Mutating a minibinder against an integron gene cassette protein

The starting design is an 85-residue minibinder that lays two helices against its target, a bacterial integron gene cassette protein.

Target sequence: MSGLGECPGEPLVGDDVSGYPPVIRSFNVDVGYLDDSTTVREGLCGVFGPTAVCDEGSFLAVTIPEDYKNQTLILHWIGVLKEMGCDVRTFS

Starting binder sequence: PPEEEEALKRLIRLIRRLLKKIISIIKFVIREILKALAKKNEKSEEDADIIQLIRGAVDFFVVVIKFIVKQIRKFIEKRREKRQQ

In silico complex, binder last:
């Protein structure tokens, strides 16, 4: 359901159960190639803190710290990661 | 050569899109700073949020710049290999 209408203007995120948009608590980043994962990991560590990022081998798991309040900026970073060619999956 | 020219066009479009995203983030950060300044003489607890915003933006810009440089380097290396044929 949430994959429909992916960016004809803004991403369609599920229904409005939690208001808009749903709060992102974590996301996974698939860089798609190993050469770039270190640079992406270091950047994500800088943004969210080194304890927020876990390298799971085939993807990076980012857990948003509870004191990180800016959800709009999180969406901006996810957008940039996608433009760089990463596959990003978000979790609330 | 037409294949090299097309690859260059794709690279330029990618860089342009990334720069547009970065400009959007810069505009958002500036807007948040201006909102905080409009509340001057209020608590400085919101300054920690702004510092986190700026630091995060700077760190991520470094990631994007490193990525762009790597894409340019890959293009140049690929062009050099084809010219040796």
């Amino acid at each position: 359901m949430s994959g429909l209408g992916e960016c004809p203007g803004e991403p369609l995120v599920g229904d409005d159960v939690s208001g808009y948009p749903p709060v992102i608590r974590s996301f996974n980043v698939d860089v798609g190639y190993l050469d770039d994962s270190t640079t992406v990991r270091e950047g994500l560590c800088g943004v969210f803190g080194p304890t927020a990022v876990c390298d799971e081998g085939s993807f990076l798991a980012v857990t948003i710290p509870e004191d990180y309040k800016n959800q709009t900026l999180i969406l901006h970073w996810i957008g940039v990661l996608k433009e760089m060619g990463c596959d990003v999956r978000t979790f609330s | 050569p037409p294949e090299e020219e097309e690859a260059l066009k794709r690279l330029i479009r990618l860089i342009r899109r990334l720069l547009k995203k970065i400009i959007s983030i810069i505009k958002f950060v500036i807007r948040e700073i201006l909102k905080a300044l409009a509340k001057k003489n209020e608590k400085s607890e919101e300054d920690a949020d702004i510092i986190q915003l700026i630091r995060g933006a700077v760190d991520f810009f470094v990631v994007v710049i490193k990525f762009i440089v790597k894409q340019i380097r890959k293009f140049i290396e690929k062009r050099r290999e084809k010219r040796q044929q």

On the binder's first helix, Arg17 forms a salt bridge with the target's Glu83, while Lys21, Ile25 and Phe28 follow the target helix that carries Leu73, His76, Trp77 and Val80. The binder's second helix runs from Gln52, beside the target's Tyr68, past Phe60 on a hydrophobic patch, to Lys70, which pairs with the target's Asp36.

Nothing here is measured in a laboratory: every structure and every outcome is a computed prediction. Each candidate is made from the best design so far, called the parent, and is compared with it.

1. Q: The binder's Leu53, on the second helix, rests against the target's Leu73. With phenylalanine in place of Leu53, is the candidate predicted to retain less affinity than the parent? A: No, it is predicted to retain about the same, and the parent stays. The ring keeps the target's Leu73 and also reaches Asn70, but the extra reach brings no evident benefit.

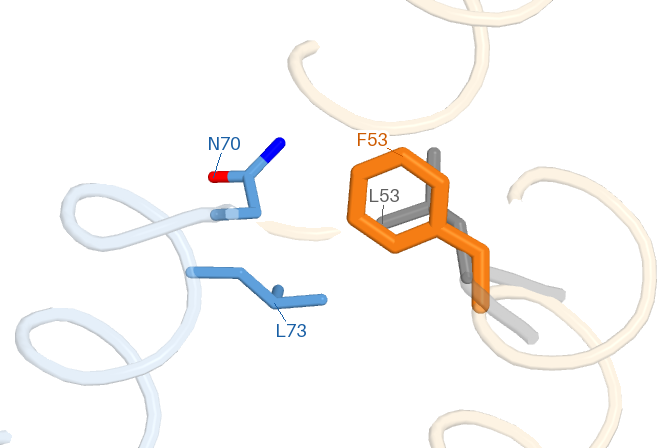
Phenylalanine (orange) in place of the binder's Leu53 (gray), with the target's Asn70 and Leu73 (blue). These views use one predicted model apiece and draw its polar contacts as dashes; some don't hold up in repeat predictions, and the text doesn't count them.

2. Q: The binder's Phe60, midway along the second helix, lies against the target's Val47, Trp77, Val80 and Leu81. Does leucine in place of Phe60 bring about stronger predicted binding? A: Yes, modelled binding is stronger, and this candidate becomes the parent. Leucine keeps the target's Trp77 and Val80, gives up Val47 and Leu81, and picks up His76. Elsewhere, the binder's Phe28 leaves the target's Asn70, and its Asp59 leaves Gly46. The gain seems to be one of fit: a smaller, branched side chain may settle beside the tryptophan more easily than a rigid ring.

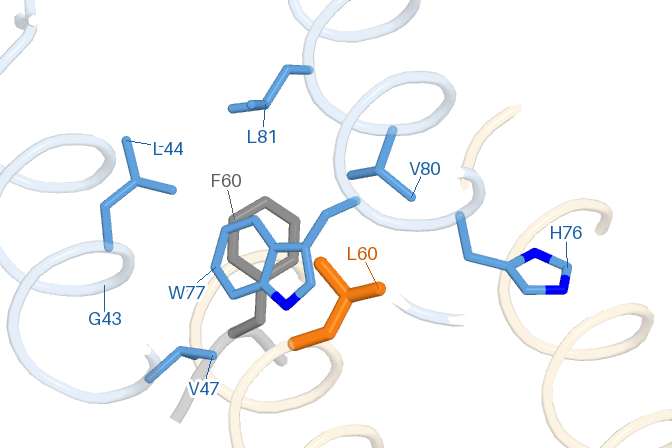
Leucine in place of the binder's Phe60, among target residues including Val47, His76, Trp77, Val80 and Leu81.

3. Q: On the binder's first helix, Lys21 touches the target's Val80 and Glu83, and Ile25 touches His76. Is the predicted effect of arginine in place of Lys21, together with leucine in place of Ile25, enhancing, neutral or detrimental? A: Enhancing, in the model, and both mutations are carried forward. Arginine keeps the old neighbours, forms a salt bridge with the target's Glu83 and hydrogen-bonds to the backbone of Gly79, while leucine stays on His76. The binder's Phe28 regains the target's Asn70, its Asp59 regains Gly46 and bonds to the backbone of Val47, and its Val63 leaves Gly43. Arginine's broad charged tip can serve several polar partners at once, which is a plausible explanation, but neither mutation is tested alone.

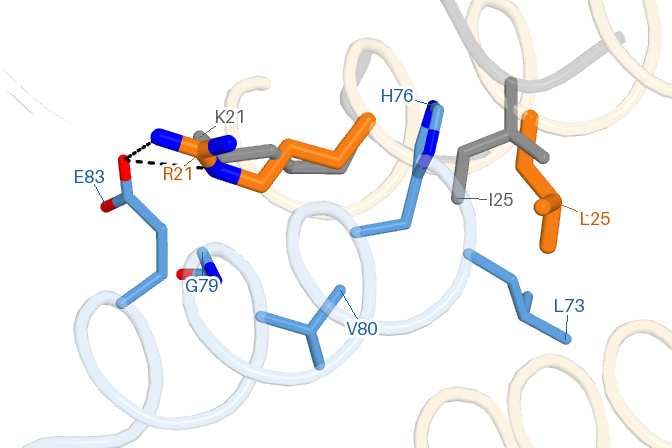
Arginine in place of the binder's Lys21 and leucine in place of Ile25, with the target's Leu73, His76, Gly79, Val80 and Glu83.

4. Q: The binder's Ala57, on the second helix, only grazes the target's Leu73. With serine in place of Ala57, is the candidate a tighter or a looser binder in the model? A: Neither; predicted affinity about matches the parent's, and the alanine stays. Serine is just as marginal a neighbour, so its hydroxyl probably has little to act on. The binder's Asp59 slips off the target's Gly46 at no apparent cost.

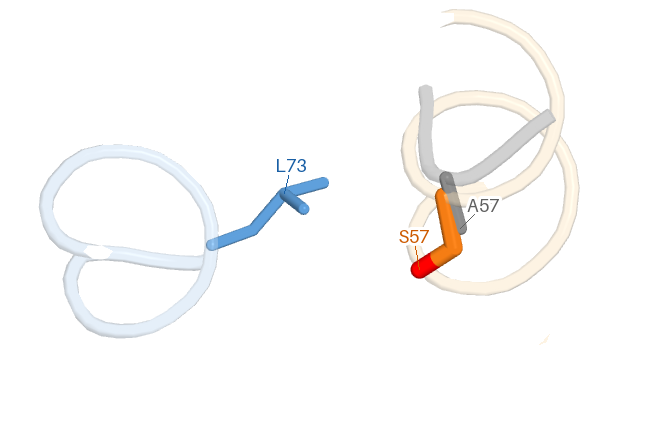
Serine in place of the binder's Ala57, near the target's Leu73.

5. Q: The binder's Asp59, on the second helix, sits against the target's Gly43 and Gly46 and hydrogen-bonds to the backbone of Val47. Gain, loss or no change in predicted affinity from leucine in place of Asp59? A: A predicted gain, and this is the new parent. Leucine lies on the target's Gly46 and Val47. Although the old hydrogen bond goes, others appear, from the binder's Arg55 to the target's Gly46 backbone and between the binder's Gly56 backbone and the target's Trp77. Glycines leave a flat, open stretch on a helix, and covering it with a hydrocarbon is likely cheaper than stripping water from a charged carboxylate.

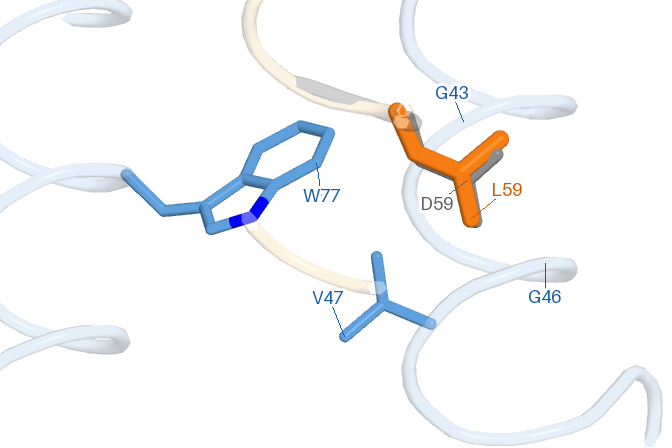
Leucine in place of the binder's Asp59, with the target's Gly43, Gly46, Val47 and Trp77.

6. Q: The binder's Gly56, a turn away on the same helix, meets the target's Trp77 through that backbone hydrogen bond. With methionine in place of Gly56, is less affinity predicted to remain? A: Yes, far less is predicted, and the glycine stays. Methionine pushes in among the target's Val47, Phe48, Tyr68 and Leu73, and the bond to Trp77 is gone. The new neighbours look chemically suitable, but the binder's helix probably needs to approach closely here, and a long side chain may wedge the surfaces apart.

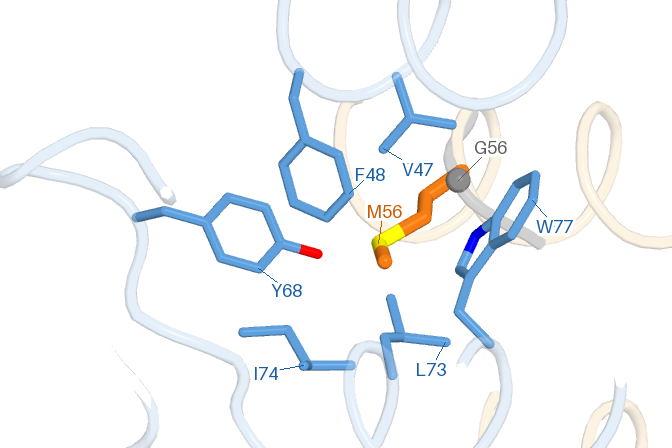
Methionine in place of the binder's Gly56, among target residues including Val47, Phe48, Tyr68, Leu73 and Trp77.

7. Q: The binder's Leu25 leans on the target's His76, and its Leu53 on Leu73. Do phenylalanine in place of Leu25 and arginine in place of Leu53 bring about stronger predicted binding? A: No, modelled binding weakens, and both are dropped. The binder shifts on the target. Phenylalanine meets the target's Val13, Leu73, His76 and Trp77, while arginine merely brushes Gly46 and Val47. The binder's Lys20 and Arg21 find the target's Leu12 and Glu10, but its Phe28 loses Asn70 and Thr72, and its Gln52 loses Tyr68. Either added bulk or a charge at a hydrophobic contact could have unseated it.

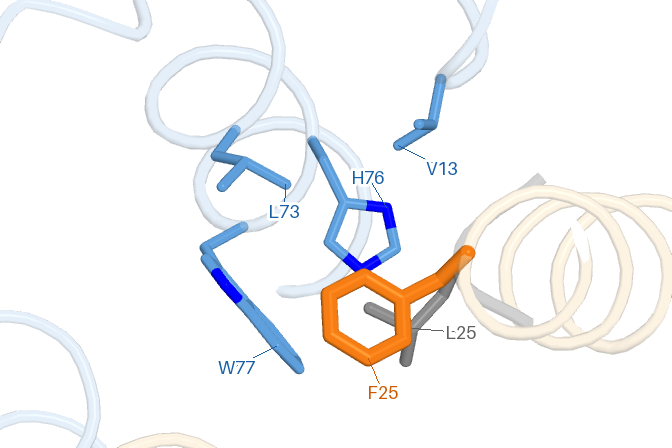
Phenylalanine in place of the binder's Leu25, with the old binder laid onto the new pose and the target's Val13, Leu73, His76 and Trp77 drawn.

8. Q: The binder's Leu59 covers the target's Gly46 and Val47. Is isoleucine in place of Leu59 predicted to be enhancing, neutral or detrimental? A: Neutral, as computed, so leucine stays. Isoleucine keeps those contacts and adds the target's Gly43 and Trp77, while the binder's Gly56 loses its hydrogen bond to Trp77. This suggests that hydrophobic cover matters more here than the exact branching, and that the bond is not indispensable.

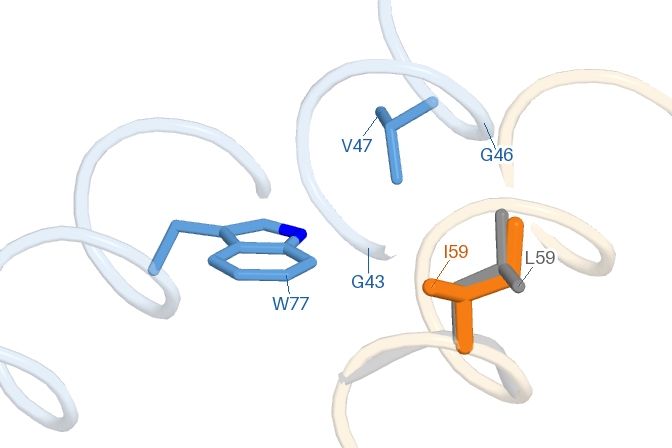
Isoleucine in place of the binder's Leu59, with the target's Gly43, Gly46, Val47 and Trp77.

9. Q: The binder's Leu53 still rests on the target's Leu73. In the present parent, does phenylalanine in place of Leu53 make a tighter or a looser predicted binder? A: Looser, in the model, and leucine is kept. The ring touches the target's Asn70 and Leu73 just as in the first candidate, where it made no difference, so the contacts do not explain the loss. The mutations adopted since then may leave less freedom to accommodate a ring.

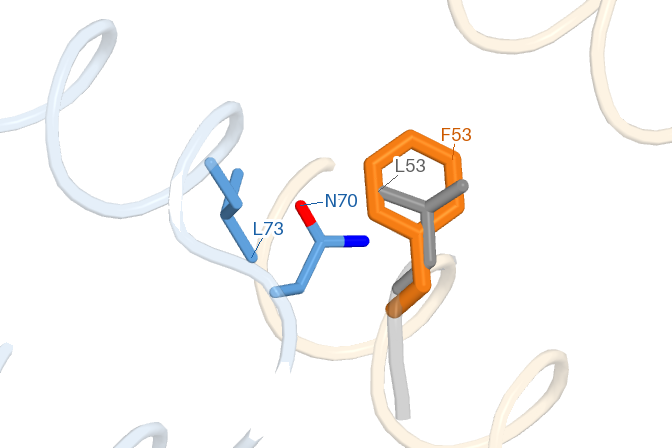
Phenylalanine in place of the binder's Leu53, beside the target's Asn70 and Leu73.

10. Q: The binder's Ser24, on the first helix, skims the target's His76, and its Lys70, on the second, forms a salt bridge with Asp36 in a target loop. Predicted gain, loss or no change from aspartate in place of Ser24 and glutamine in place of Lys70? A: No real change is predicted, and neither is kept. Aspartate remains at the fringe of the target's His76, and glutamine hardly reaches Asp36. The lost salt bridge may be worth little because it lies at the edge of the interface, where water competes for both charges.

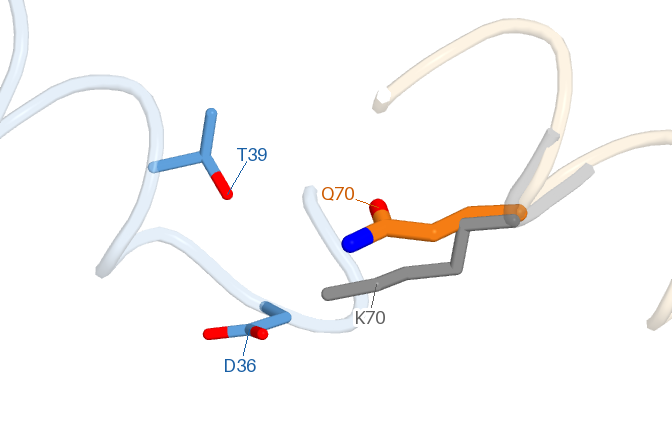
Glutamine in place of the binder's Lys70, with the target's Asp36 and Thr39.

11. Q: The binder's Asp49, early in the second helix, has no lasting contact with the target. With asparagine in place of Asp49, is the candidate predicted to retain less affinity? A: No, computed affinity is about the same, and the parent stands. Asparagine finds no steady partner either, so the charge here seems unimportant.

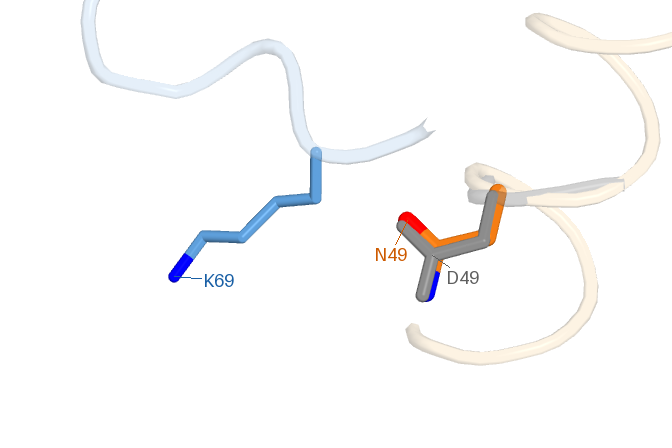
Asparagine in place of the binder's Asp49, with the target's Lys69.

12. Q: The binder's Ala57 still only brushes the target's Leu73. Now that the parent carries Leu59, does serine in place of Ala57 bring about stronger predicted binding? A: No; modelled binding roughly matches the parent's, which is kept. Serine again makes only glancing contact with that leucine, and either small residue appears acceptable.

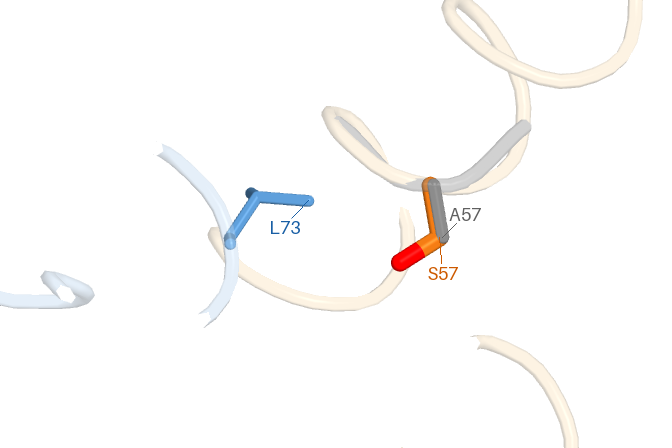
Serine in place of the binder's Ala57, shown with the target's Leu73.

13. Q: The binder's Leu14, on the first helix, just reaches the target's Glu83, and its Gln52 lies against Tyr68. Are methionine in place of Leu14 and leucine in place of Gln52 predicted to be enhancing, neutral or detrimental together? A: Neutral, by the prediction, and neither goes forward. Methionine stays marginal, and leucine only grazes the target's Tyr68 and Leu73. The binder's Arg21 also stops nestling against the target's Glu83. Neither new side chain seems buried enough for its hydrophobicity to pay.

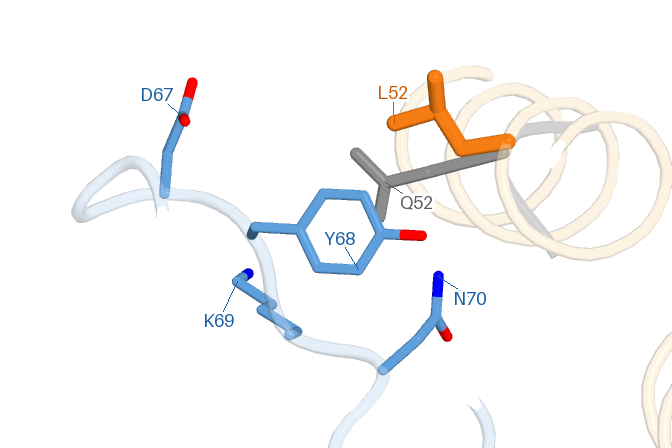
Leucine in place of the binder's Gln52, beside the target's loop of Asp67, Tyr68, Lys69 and Asn70.

14. Q: The binder's Ser24 lies at the margin of the target's His76. With aspartate in place of Ser24 as the only mutation, is the candidate modelled as tighter or looser? A: Neither; predicted affinity is about level, and serine stays. Aspartate can pair with histidine, but here it scarcely makes contact. This also suggests that it was not masking a loss from the glutamine in candidate 10.

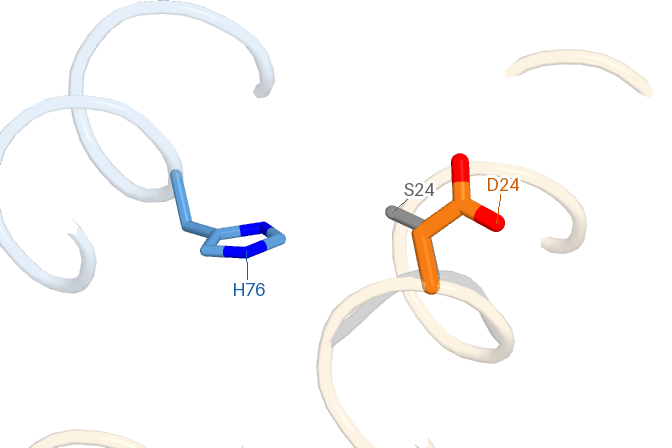
Aspartate in place of the binder's Ser24, near the target's His76.

15. Q: Neither Lys20 on the binder's first helix nor Asp49 on its second holds a steady target contact. Predicted gain, loss or no change from arginine in place of Lys20 and asparagine in place of Asp49? A: No change to speak of in the model, so the parent remains. Arginine stays unengaged, and asparagine brushes the target's Asn70. That target residue gains a hydrogen bond from the binder's Gln52 and loses touch with its Phe28, perhaps an even trade.

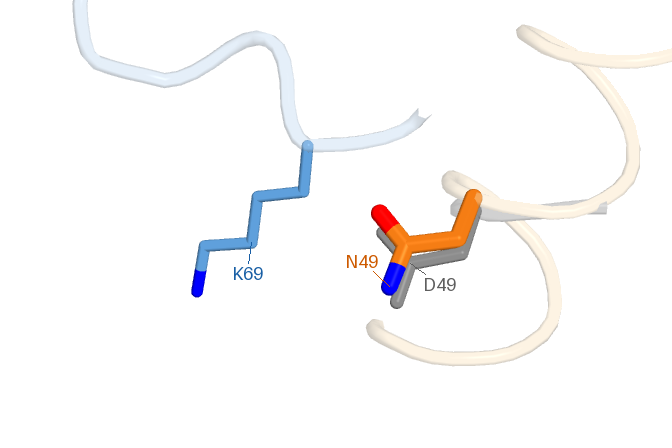
Asparagine in place of the binder's Asp49, shown with the target's Lys69.

16. Q: The binder's Arg21 lies along the target's Gly79 and Val80 and pairs with Glu83, while its Leu60 sits on His76, Trp77 and Val80. With phenylalanine in place of Arg21 and alanine in place of Leu60, is less affinity predicted to remain? A: Yes, predicted affinity falls a long way, and both are discarded. Phenylalanine touches the target's Gly79 and Glu83 but cannot form a salt bridge, alanine reaches only Trp77, and both let go of Val80. New contacts from the binder's Ser24 to the target's His76, and from its Leu25 to Leu73, do not compensate. The lost charge pair and the hollowed hydrophobic centre are both plausible causes, and this candidate cannot separate them.

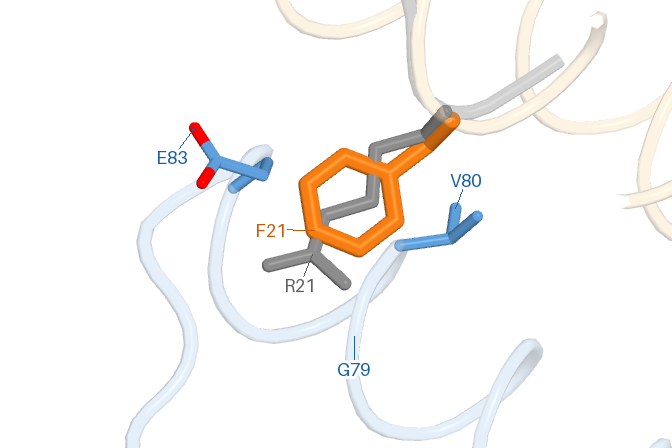
Phenylalanine in place of the binder's Arg21, with the target's Gly79, Val80 and Glu83.

17. Q: The binder's Leu18, on the first helix, lightly touches the target's Val80, Glu83 and Met84, and its Val63, on the second, fits against Thr39, Trp77 and Met84. Do tryptophan in place of Leu18 and threonine in place of Val63 bring about stronger predicted binding? A: No, modelled binding weakens greatly, and the parent stays. Tryptophan presses on the residues that leucine skimmed, while threonine keeps only the target's Trp77. The binder's Gly56 loses its bond to that tryptophan, and its Lys74 comes away from the target's Asp35. The large ring may crowd the interface, the hydroxyl may be ill suited to a largely nonpolar site, or both.

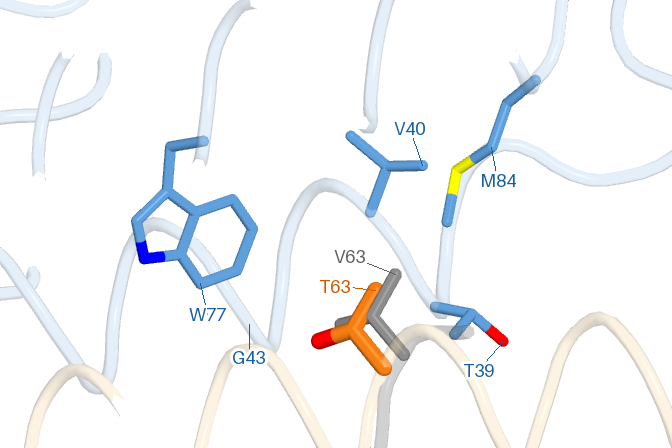
Threonine in place of the binder's Val63, with the target's Thr39, Val40, Gly43, Trp77 and Met84.

18. Q: The binder's Ala48, early in the second helix, makes no steady contact with the target. Is glutamate in place of Ala48 predicted to be enhancing, neutral or detrimental? A: Neutral, as modelled, and it is not adopted. Glutamate is equally out of reach and probably just faces water.

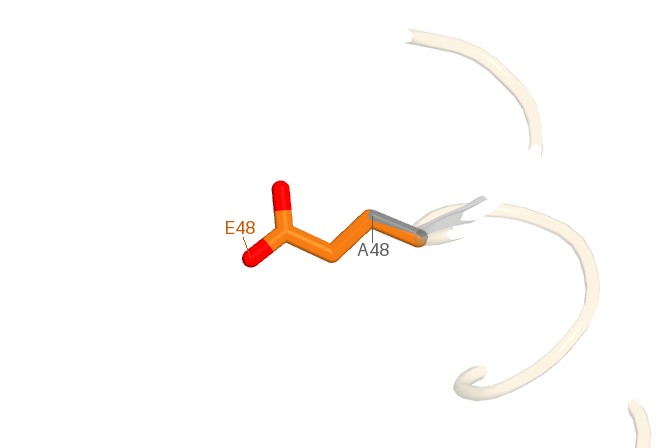
Glutamate in place of the binder's Ala48, with no target residue close enough to be drawn.

The best design overall is candidate 5, with arginine in place of Lys21, leucine in place of Ile25, leucine in place of Asp59 and leucine in place of Phe60. It is predicted to bind far better than the starting design, and its interface is modelled with confidence.

Final binder sequence: PPEEEEALKRLIRLIRRLLKRIISLIKFVIREILKALAKKNEKSEEDADIIQLIRGAVLLFVVVIKFIVKQIRKFIEKRREKRQQ

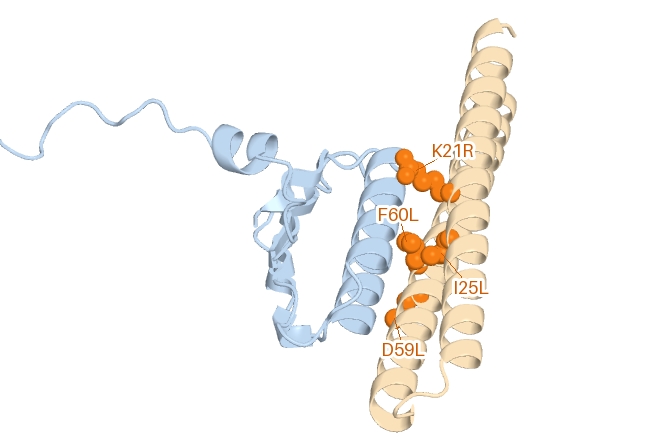
The final complex, with the target in pale blue, the binder in pale orange and the side chains that differ from the start as orange spheres.

What does this target want from a binder? The predictions favor medium-sized aliphatic side chains over the surface around the target's Val47, Trp77 and Val80: leucine at binder position 60, and leucine or isoleucine at 59. They favor glycine at 56, where the helices come close, and leucine at 53 against the target's Leu73. On evidence from paired mutations, they also favor arginine at 21 facing the target's Glu83, leucine at 25 on His76, and keeping Leu18 and Val63. The binder's Arg17, Phe28, Arg55 and Phe67 also line the interface but are never varied, while positions 14, 20, 24, 48, 49, 52, 57 and 70 tolerate the mutations tried.

The predictions weigh against a long side chain at binder position 56, aspartate at 59, and phenylalanine at 60 or, in the final setting, at 53. They also weigh against the pairs that put a ring at 18, 21 or 25 while making a hydrophobic contact on the second helix smaller, polar or charged. In these models, a side chain that fits its place does better than one that simply touches more of the target.